# An antibody Fv against DNA polymerase III subunit chi

A phenylalanine sits in a surface loop of DNA polymerase III subunit chi, flanked in the binding site by two helices that each present a tyrosine. The target comes from unclassified Betaproteobacteria, and the binder is an antibody Fv. Every structure here is a model, and every statement about binding is a prediction drawn from the modeled interface, with nothing measured.

Target sequence: MTRVDFYFNVSNQLSFACRLIRKVYYDSTINCWEPMLVFCSDKNKLNDFNELLYSFSSLDFLPHIEIGDQLEGKTPIILSQNPWIPVLPRRAKLLLNLDNKICQSFCSFDRVVELVGNMETEKLPAREKFVFYKNRGFEIHNHDIHGKA

Starting Fv: VH: DVQLQESGPSLVKPSQTLSLTCSVTGDSDGDHPWSWIRKFPGNRLEYMGYVNPKGNTVYNPSLKSRISITRDTSKNQYYLDLNSVTTEDTATYYCANGPARYWGQGTLVTVSA VL: DIVLTQSPATLSVTPGNSVSLSCRASQSISKHLHWYQQKSHESPRLLIKAAKFRASGIPSRFSGSGSGTDFTLSINSVETEDFGMYFCQQMLEPPFTFGGGTKLEIK

The two are predicted to dock like this:
């Protein structure tokens, strides 16, 4: 059953997402064929995140591709605007949701990560997502970042 | 400000194990992988592999049966062990922070009888 | 293994002129390509990551472009300190292979 992780008080959502993806990527075993998917319906925000993944760390580089590219079965990190994900060649490990709504394919993942920033405009959508998962009996883990990352 | 320094023997006999150490100073952040890369005579570079923060490794398949990359986080040291060397393993060996972002000075290892 | 073919093998240039170095991948690697410079008796230095992003401290005369299989490193107004070897590396999938290098030398 899918586990849901909420991270609260995230001061910079995209930067935090990059660091979290990096950690999951480097914690993986030598066979990194269990993809991680980043979902965001806003094209501009996803493009900003794509560029940030290329540049956020001077020390490393994370291989990633947008869904629909012929390389999507060959990289561990996949970016998507589409909430309906085709069957991947390997079981998906993690869904990172950058959107303010539920990703409709979330049950296909072992773990879903929701990020909640400090802005009031982010809190209501996050609360709605929390209630959605809770009412359906998913295991929910809460992580208070408290401005420290 | 991160400094990487390779150390180990400059001469190894065929069939022995080549063992090198990478010492890291100036940054004790173990939150990224550590790589080994070698440069053969004739300017050909080969990525050998890395070890990640949890101790998991990714090796070049051509070396998979012979290579071991390990770490001692308490000493900020990373190790390369290459078994059953031949003269074809003569190269300058580099350690690198991340997947080849920062490089050490390199150490020449010659394999000869 | 993804093969990277660099051309030309040697490029002679008079300081002050501009040059372009080519790296071609045997299959699409999207933008997962890095460029390195190695001068005599020095370690390699990262110039460009992810096809176009200059590493910290790299002069603006260096620039990178390309995606897919064809990539270019450009050096505008070559300086005498720029002579040496240039390597590309793909970081899409292990093994993270390097190109054979281009030697940039004084004409």
């Amino acid at each position: 059953m899918t586990r849901v992780d909420f991270y609260f008080n995230v001061s910079n959502q995209l930067s935090f997402a990059c660091r979290l993806i990096r950690k999951v990527y480097y914690d993986s075993t030598i066979n990194c064929w269990e993809p991680m998917l980043v979902f965001c319906s806003d094209k501009n925000k996803l493009n900003d995140f794509n560029e940030l993944l290329y540049s956020f760390s001077s020390l490393d580089f994370l291989p990633h591709i947008e869904i629909g590219d012929q390389l999507e079965g060959k990289t561990p990190i996949i970016l998507s605007q589409n909430p309906w994900i085709p069957v991947l060649p390997r079981r998906a490990k993690l869904l990172l949701n950058l959107d303010n709504k539920i990703c409709q394919s979330f049950c296909s993942f072992d773990r879903v990560v929701e990020l909640v920033g400090n802005m009031e405009t982010e809190k209501l959508p996050a609360r709605e997502k929390f209630v959605f998962y809770k009412n359906r009996g998913f295991e929910i883990h809460n992580h208070d970042i408290h401005g420290k990352a | 400000d991160v400094q990487l320094q390779e150390s180990g023997p400059s001469l190894v006999k065929p069939s022995q194990t080549l063992s090198l150490t990478c010492s890291v100073t100036g940054d004790s952040d173990g939150d990224h992988p550590w790589s080994w890369i070698r440069k053969f005579p004739g300017n050909r570079l080969e990525y050998m592999g890395y070890v990640n923060p949890k101790g998991n490794t990714v090796y070049n398949p051509s070396l998979k049966s012979r290579i071991s990359i390990t770490r001692d986080t308490s000493k900020n040291q990373y190790y390369l062990d290459l078994n059953s060397v031949t003269t074809e393993d003569t190269a300058t060996y580099y350690c690198a922070n991340g997947p080849a972002r920062y490089w050490g000075q390199g150490t020449l290892v010659t394999v000869s009888a | 293994d993804i093969v990277l073919t660099q051309s030309p093998a040697t490029l002679s240039v008079t300081p002050g002129n501009s040059v372009s170095l080519s790296c071609r991948a045997s299959q699409s690697i999207s933008k997962h390509l890095h460029w390195y410079q190695q001068k005599s008796h020095e370690s390699p230095r990262l110039l460009i990551k992810a096809a176009k992003f200059r590493a910290s401290g790299i002069p603006s005369r260096f620039s990178g472009s390309g995606s897919g299989t064809d990539f270019t490193l450009s050096i505008n107004s070559v300086e005498t300190e720029d002579f040496g070897m240039y390597f590309c590396q793909q970081m899409l999938e292990p093994p993270f292979t390097f190109g054979g290098g281009t030697k940039l030398e004084i004409k």

Numbering runs sequentially along each chain and follows no antibody scheme. At the start, the heavy chain covers target Arg22, Tyr26, Asp27 and Leu59. The light chain covers target Tyr54, the loop phenylalanine Phe61, and a stretch reaching Leu71 and Thr75. Each candidate is made from, and compared with, the baseline, meaning the best design so far.

## The light-chain face

With light-chain p.Phe53Asn, predicted binding is reduced. The CDR-L2 phenylalanine packs against target Tyr54 and Ser55, whereas the asparagine candidate has no reliable docked model. A small polar amide is probably a poor replacement for the nonpolar surface covering this part of the helix. The baseline keeps Phe53.

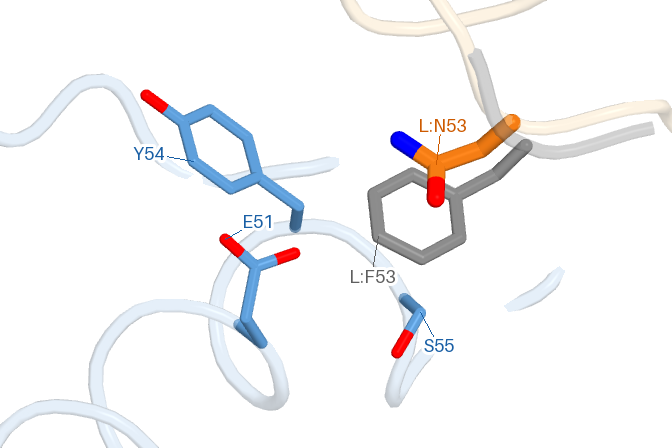
Light-chain p.Phe53Asn near target Glu51, Tyr54 and Ser55, with the old side chain in gray, the new one in orange and target residues in blue. Here and below, any dashes link polar atoms that lie close in one sampled model; a bond that most other predictions lack is treated as absent in the text.

Light-chain p.Lys49Glu gives reduced predicted binding and is not kept. This framework lysine donates a hydrogen bond to the backbone of target Ser57. With glutamate, the complex cannot be modeled with confidence. A carboxylate cannot donate to a backbone carbonyl, and it brings negative charge near target Asp60, either of which could account for the result.

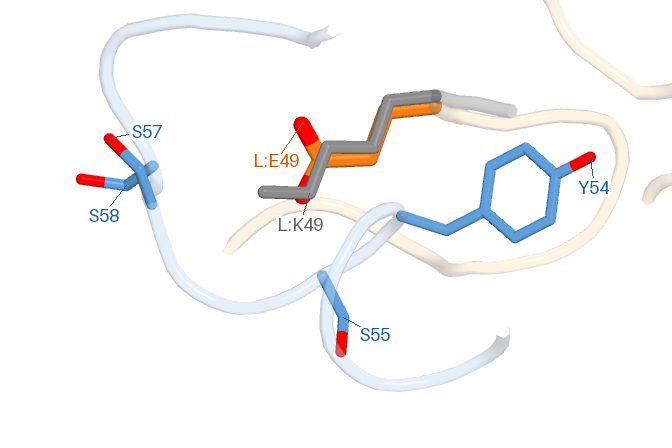
Light-chain p.Lys49Glu, laid onto the baseline pose, beside target Tyr54, Ser55, Ser57 and Ser58.

For light-chain p.Leu92Ile, predicted binding is improved, and the candidate becomes the baseline. Leucine at this CDR-L3 position rests on target Leu71 and Thr75, while isoleucine holds only Leu71. Elsewhere, light-chain Lys49 gains a hydrogen bond to the backbone of target Tyr54. The local packing does not explain the gain, though branching closer to the backbone may seat the light chain a little differently.

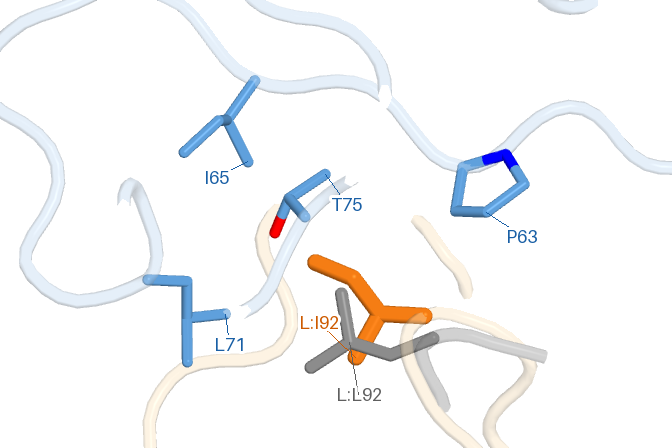
Light-chain p.Leu92Ile among target Pro63, Ile65, Leu71 and Thr75.

## CDR-H1 and CDR-L1

Heavy-chain p.Pro33Val reduces predicted binding. In the baseline, this CDR-H1 proline touches both target Tyr26 and Phe61, but valine reaches only Tyr26. Nearby, heavy-chain Asp31 loses its salt bridge and backbone hydrogen bond to target Arg22. The proline ring probably holds the loop in a shape that serves both aromatic residues, and it stays.

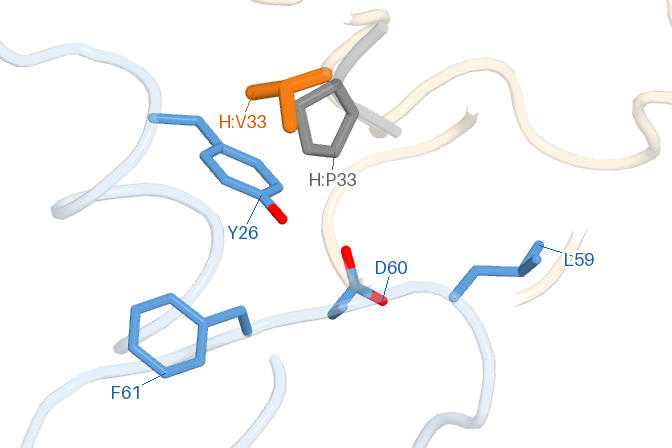
Heavy-chain p.Pro33Val with target Tyr26, Leu59, Asp60 and Phe61.

The light-chain combination p.Ser28Val/p.Ser30Ile/p.Lys31Ile leaves predicted binding greatly reduced and is dropped. In the baseline, Ser28 grazes target Asp69 and Leu71, Ser30 lies loosely by target Tyr54, His64, Ile65 and Asp69, and Lys31 packs on target Tyr54. The candidate yields no dependable pose. So many branched, nonpolar side chains may crowd or reshape CDR-L1, but the effect cannot be assigned to any one substitution.

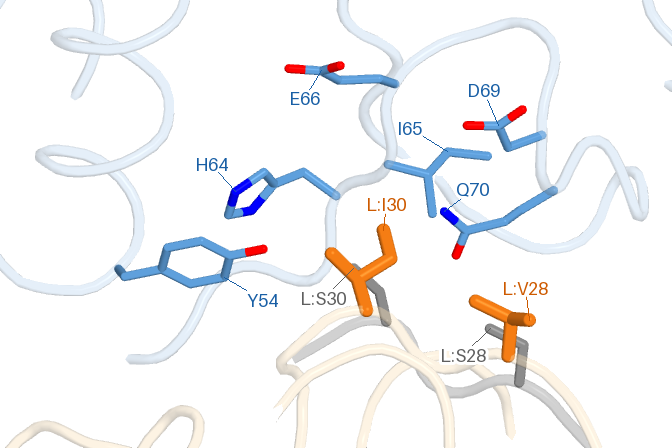
Light-chain p.Ser28Val and p.Ser30Ile near target Tyr54, His64, Ile65 and Asp69.

## The heavy-chain loops and CDR-L2

Heavy-chain p.Pro33Tyr/p.Asn52Gln/p.Gly98Ala also results in greatly reduced predicted binding. In the baseline, Pro33 lies against target Tyr26 and Phe61, Asn52 packs on Tyr26 and hydrogen-bonds to its backbone, and Gly98 skims target Leu59, Asp60 and Phe61. The candidate's placement on the target is uncertain. Every substitution adds bulk, so crowding is plausible, although their separate effects are unknown. None is carried forward.

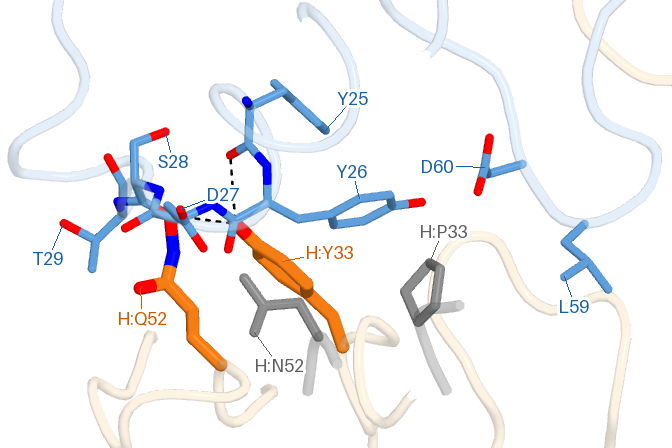
Heavy-chain p.Pro33Tyr and p.Asn52Gln around target Tyr25, Tyr26, Asp27 and Leu59.

After heavy-chain p.Arg101Gly, predicted binding is essentially unchanged. The CDR-H3 arginine leans on target Ser58, while glycine only brushes target Leu59 and Phe61. Heavy-chain Asp29 gains a salt bridge to target Arg22, as heavy-chain Asp31 loses its backbone hydrogen bond there. Packing also lapses between heavy-chain Val58 and target Ile30, and between heavy-chain Pro99 and target Leu59. The arginine appears dispensable, but with no clear gain the baseline keeps it.

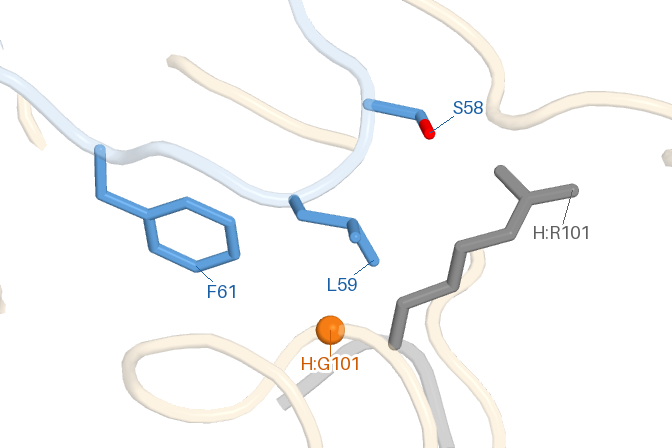
Heavy-chain p.Arg101Gly beside target Ser58, Leu59 and Phe61.

Light-chain p.Ala50Leu greatly reduces predicted binding. The methyl group of this CDR-L2 alanine sits directly against target Tyr54, and the leucine candidate has no trustworthy docked structure. Both side chains are nonpolar, so size is the likely problem: there seems to be little spare room beside the tyrosine. Ala50 remains.

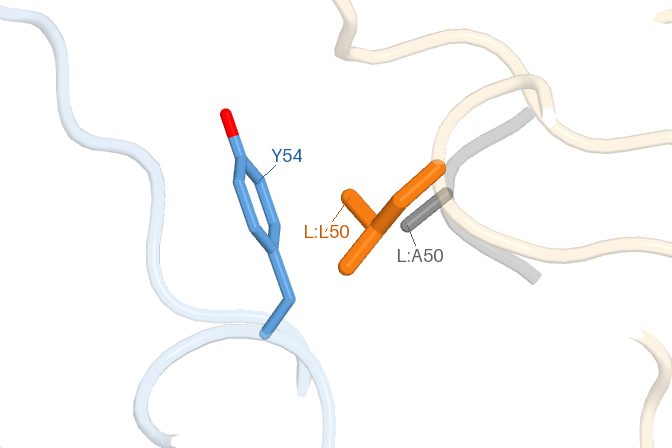
Light-chain p.Ala50Leu next to target Tyr54.

With heavy-chain p.Tyr50Thr, predicted binding is about unchanged, and the baseline stands. The CDR-H2 tyrosine makes only glancing contact with target Tyr25 and Phe61, and threonine makes no lasting contact. Heavy-chain Asn97 picks up a hydrogen bond to the backbone of target Leu59, while heavy-chain Asn52 stops packing on target Tyr26. These shifts may offset each other, and the ring seems to contribute little in this baseline.

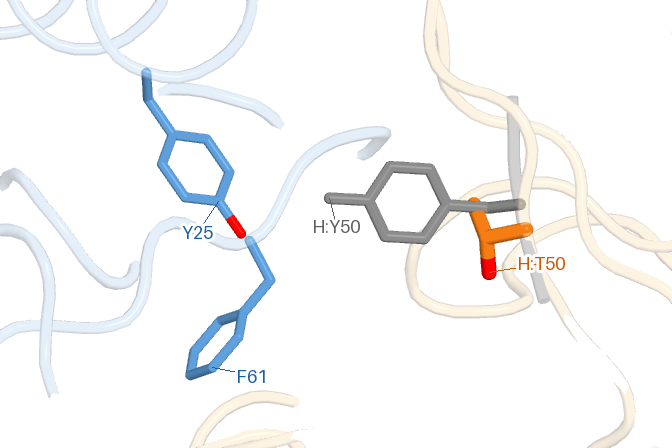
Heavy-chain p.Tyr50Thr near target Tyr25 and Phe61.

Heavy-chain p.Val58Tyr leads to reduced predicted binding. Valine at this end of CDR-H2 packs against target Ile30, whereas tyrosine forms no persistent contact with the target. A compact aliphatic side chain apparently meets the isoleucine more easily than a long aromatic one, and Val58 is retained.

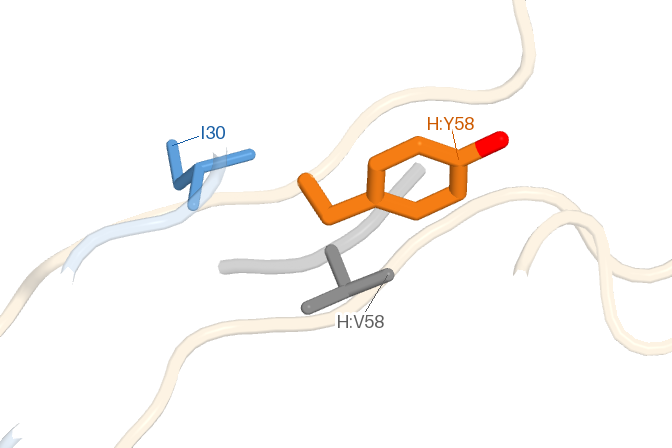
Heavy-chain p.Val58Tyr beside target Ile30.

## Around target Tyr26 and Tyr54

Combining heavy-chain p.Asn52Ser with light-chain p.Ser30Ile/p.Phe53Leu gives improved predicted binding, and all three enter the baseline. Heavy-chain Ser52 preserves the asparagine's packing and backbone hydrogen bond at target Tyr26. Light-chain Leu53 covers target Tyr54 and Ser55 as phenylalanine does, so that position need not be aromatic. Light-chain Ile30 replaces the serine's loose contacts with packing on target Ile65, a natural nonpolar pairing.

Elsewhere, heavy-chain Tyr50 now packs on target Tyr26, and heavy-chain Asn56 hydrogen-bonds to the backbone of target Asp27. The salt bridge to target Glu51 passes from light-chain Lys52 to light-chain Lys31. No single substitution can be credited. Light-chain p.Ser30Ile is also part of the earlier CDR-L1 combination, so its effect has to be read alongside its partners.

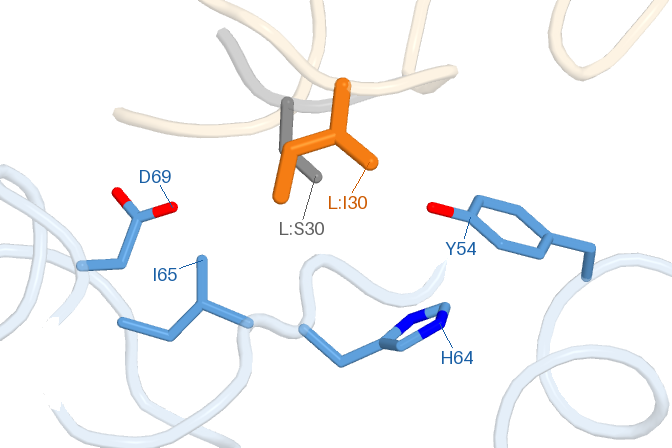
Light-chain p.Ser30Ile with target Tyr54, His64, Ile65 and Asp69.

For light-chain p.His32Tyr, predicted binding is greatly reduced. This CDR-L1 histidine nestles among target Tyr54, Pro63 and His64 and hydrogen-bonds to the His64 backbone. No convincing pose emerges with tyrosine. Although it is also aromatic, it is longer and lacks the ring nitrogens, so it probably cannot reproduce both the fit and the bond. The histidine stays.

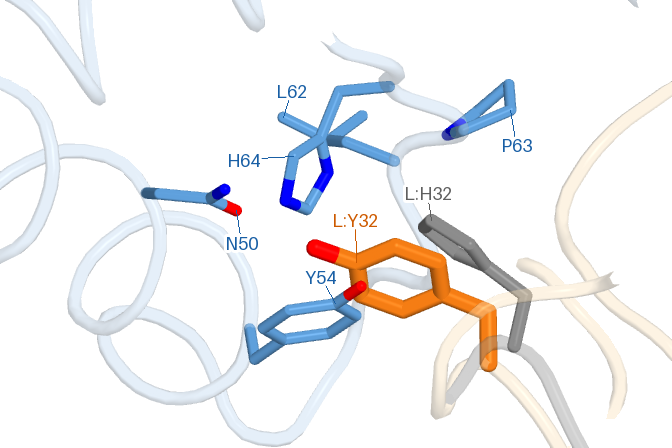
Light-chain p.His32Tyr, laid onto the baseline pose, among target Asn50, Tyr54, Leu62, Pro63 and His64.

Heavy-chain p.Lys54Arg together with light-chain p.Lys49Tyr/p.Leu53Lys reduces predicted binding, and the baseline is kept. Heavy-chain Arg54 behaves like the lysine, forming a salt bridge with target Asp27 while lying near the like charge of target Lys23. Light-chain Lys53 still packs on target Tyr54 and Ser55 and adds a salt bridge to Glu51. Light-chain Tyr49 keeps contact with target Phe61 and adds Ser58, but gives up the lysine's hydrogen bonds to the backbone of target Tyr54, Ser57 and Asp60.

Heavy-chain His32 gains a hydrogen bond to target Asp60, and light-chain Ile30 reaches target Leu71. Against that, heavy-chain Asp31 loses its backbone bond to target Arg22, and light-chain Leu46 leaves target Phe61. Losing the bonds made by Lys49 is a plausible cause, consistent with the glutamate candidate, but this combination does not isolate it.

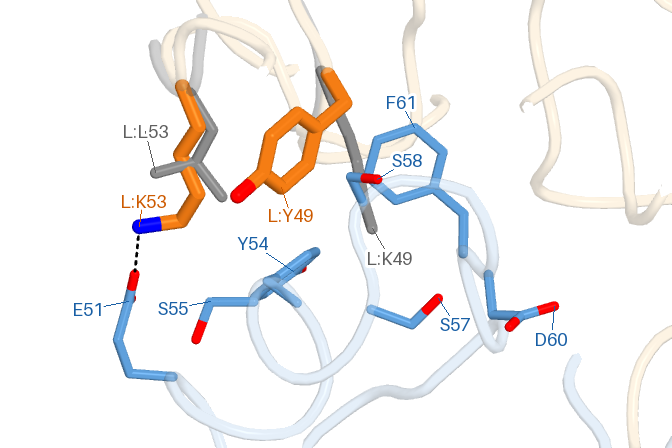
Light-chain p.Lys49Tyr and p.Leu53Lys near target Glu51, Tyr54, Ser57, Asp60 and Phe61.

## The light-chain rim

Light-chain p.Ala55Met yields improved predicted binding and joins the baseline. Neither alanine nor methionine at this CDR-L2 position makes a stable contact with the target, so the contacts offer no explanation. An indirect effect on packing within the Fv is possible.

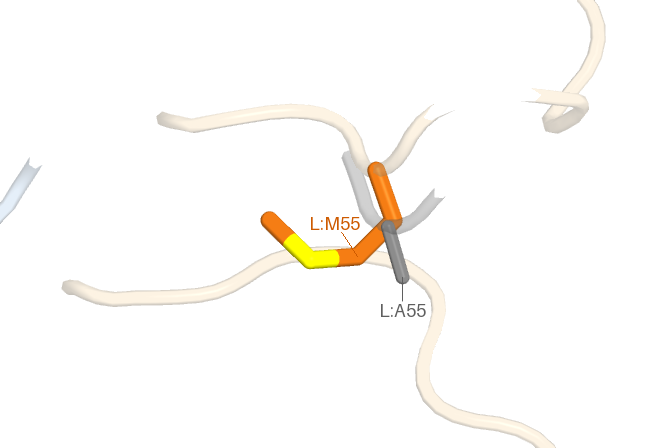
Light-chain p.Ala55Met, with no target residue close enough to be drawn.

With light-chain p.Glu93Leu, predicted binding is improved and the substitution is carried forward. The CDR-L3 glutamate has only marginal contact with target Leu71 and Lys74, while leucine packs against both. Light-chain Ile92 also gains target Pro63 and Thr75, and light-chain Ile30 gains target Asp69. Despite the nearby positive charge, this patch seems to suit a nonpolar partner, which can lie along both the target leucine and the hydrocarbon stem of the lysine.

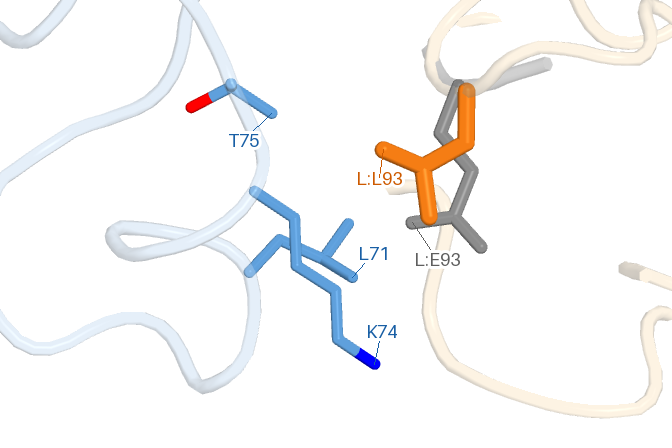
Light-chain p.Glu93Leu beside target Leu71, Lys74 and Thr75.

## The interface as a whole

The best design carries heavy-chain p.Asn52Ser and light-chain p.Ser30Ile/p.Phe53Leu/p.Ala55Met/p.Leu92Ile/p.Glu93Leu. Its predicted binding is greatly improved over the start, and its interface is modeled with confidence.

Final Fv: VH: DVQLQESGPSLVKPSQTLSLTCSVTGDSDGDHPWSWIRKFPGNRLEYMGYVSPKGNTVYNPSLKSRISITRDTSKNQYYLDLNSVTTEDTATYYCANGPARYWGQGTLVTVSA VL: DIVLTQSPATLSVTPGNSVSLSCRASQSIIKHLHWYQQKSHESPRLLIKAAKLRMSGIPSRFSGSGSGTDFTLSINSVETEDFGMYFCQQMILPPFTFGGGTKLEIK

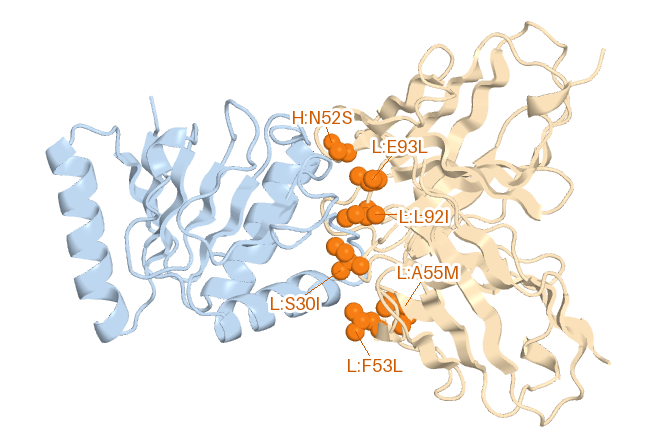
The final complex, with the target in pale blue, the Fv in pale orange and side chains that differ from the start as orange spheres.

The predictions favor a close fit around the target's aromatic residues. At target Tyr54, that means a small side chain at light-chain 50, histidine at light-chain 32 and nonpolar cover such as leucine at light-chain 53. Target Phe61 is enclosed by light-chain His34, Leu46, Lys49 and Met91 and heavy-chain Pro99, with Lys49 also donating hydrogen bonds to the surrounding target backbone. Target Tyr26 is served by heavy-chain Pro33 and Pro53 and a short hydrogen-bonding side chain at heavy-chain 52.

Toward the edge, the models favor aliphatic residues at light-chain 92 and 93 against target Pro63, Leu71, Lys74 and Thr75, and accommodate light-chain Ile30 against target Ile65. They also prefer methionine to alanine at light-chain 55, for no evident reason. They argue against extra bulk at light-chain 32 or 50 or heavy-chain 58, an acid at light-chain 49, asparagine at light-chain 53, and replacing heavy-chain Pro33.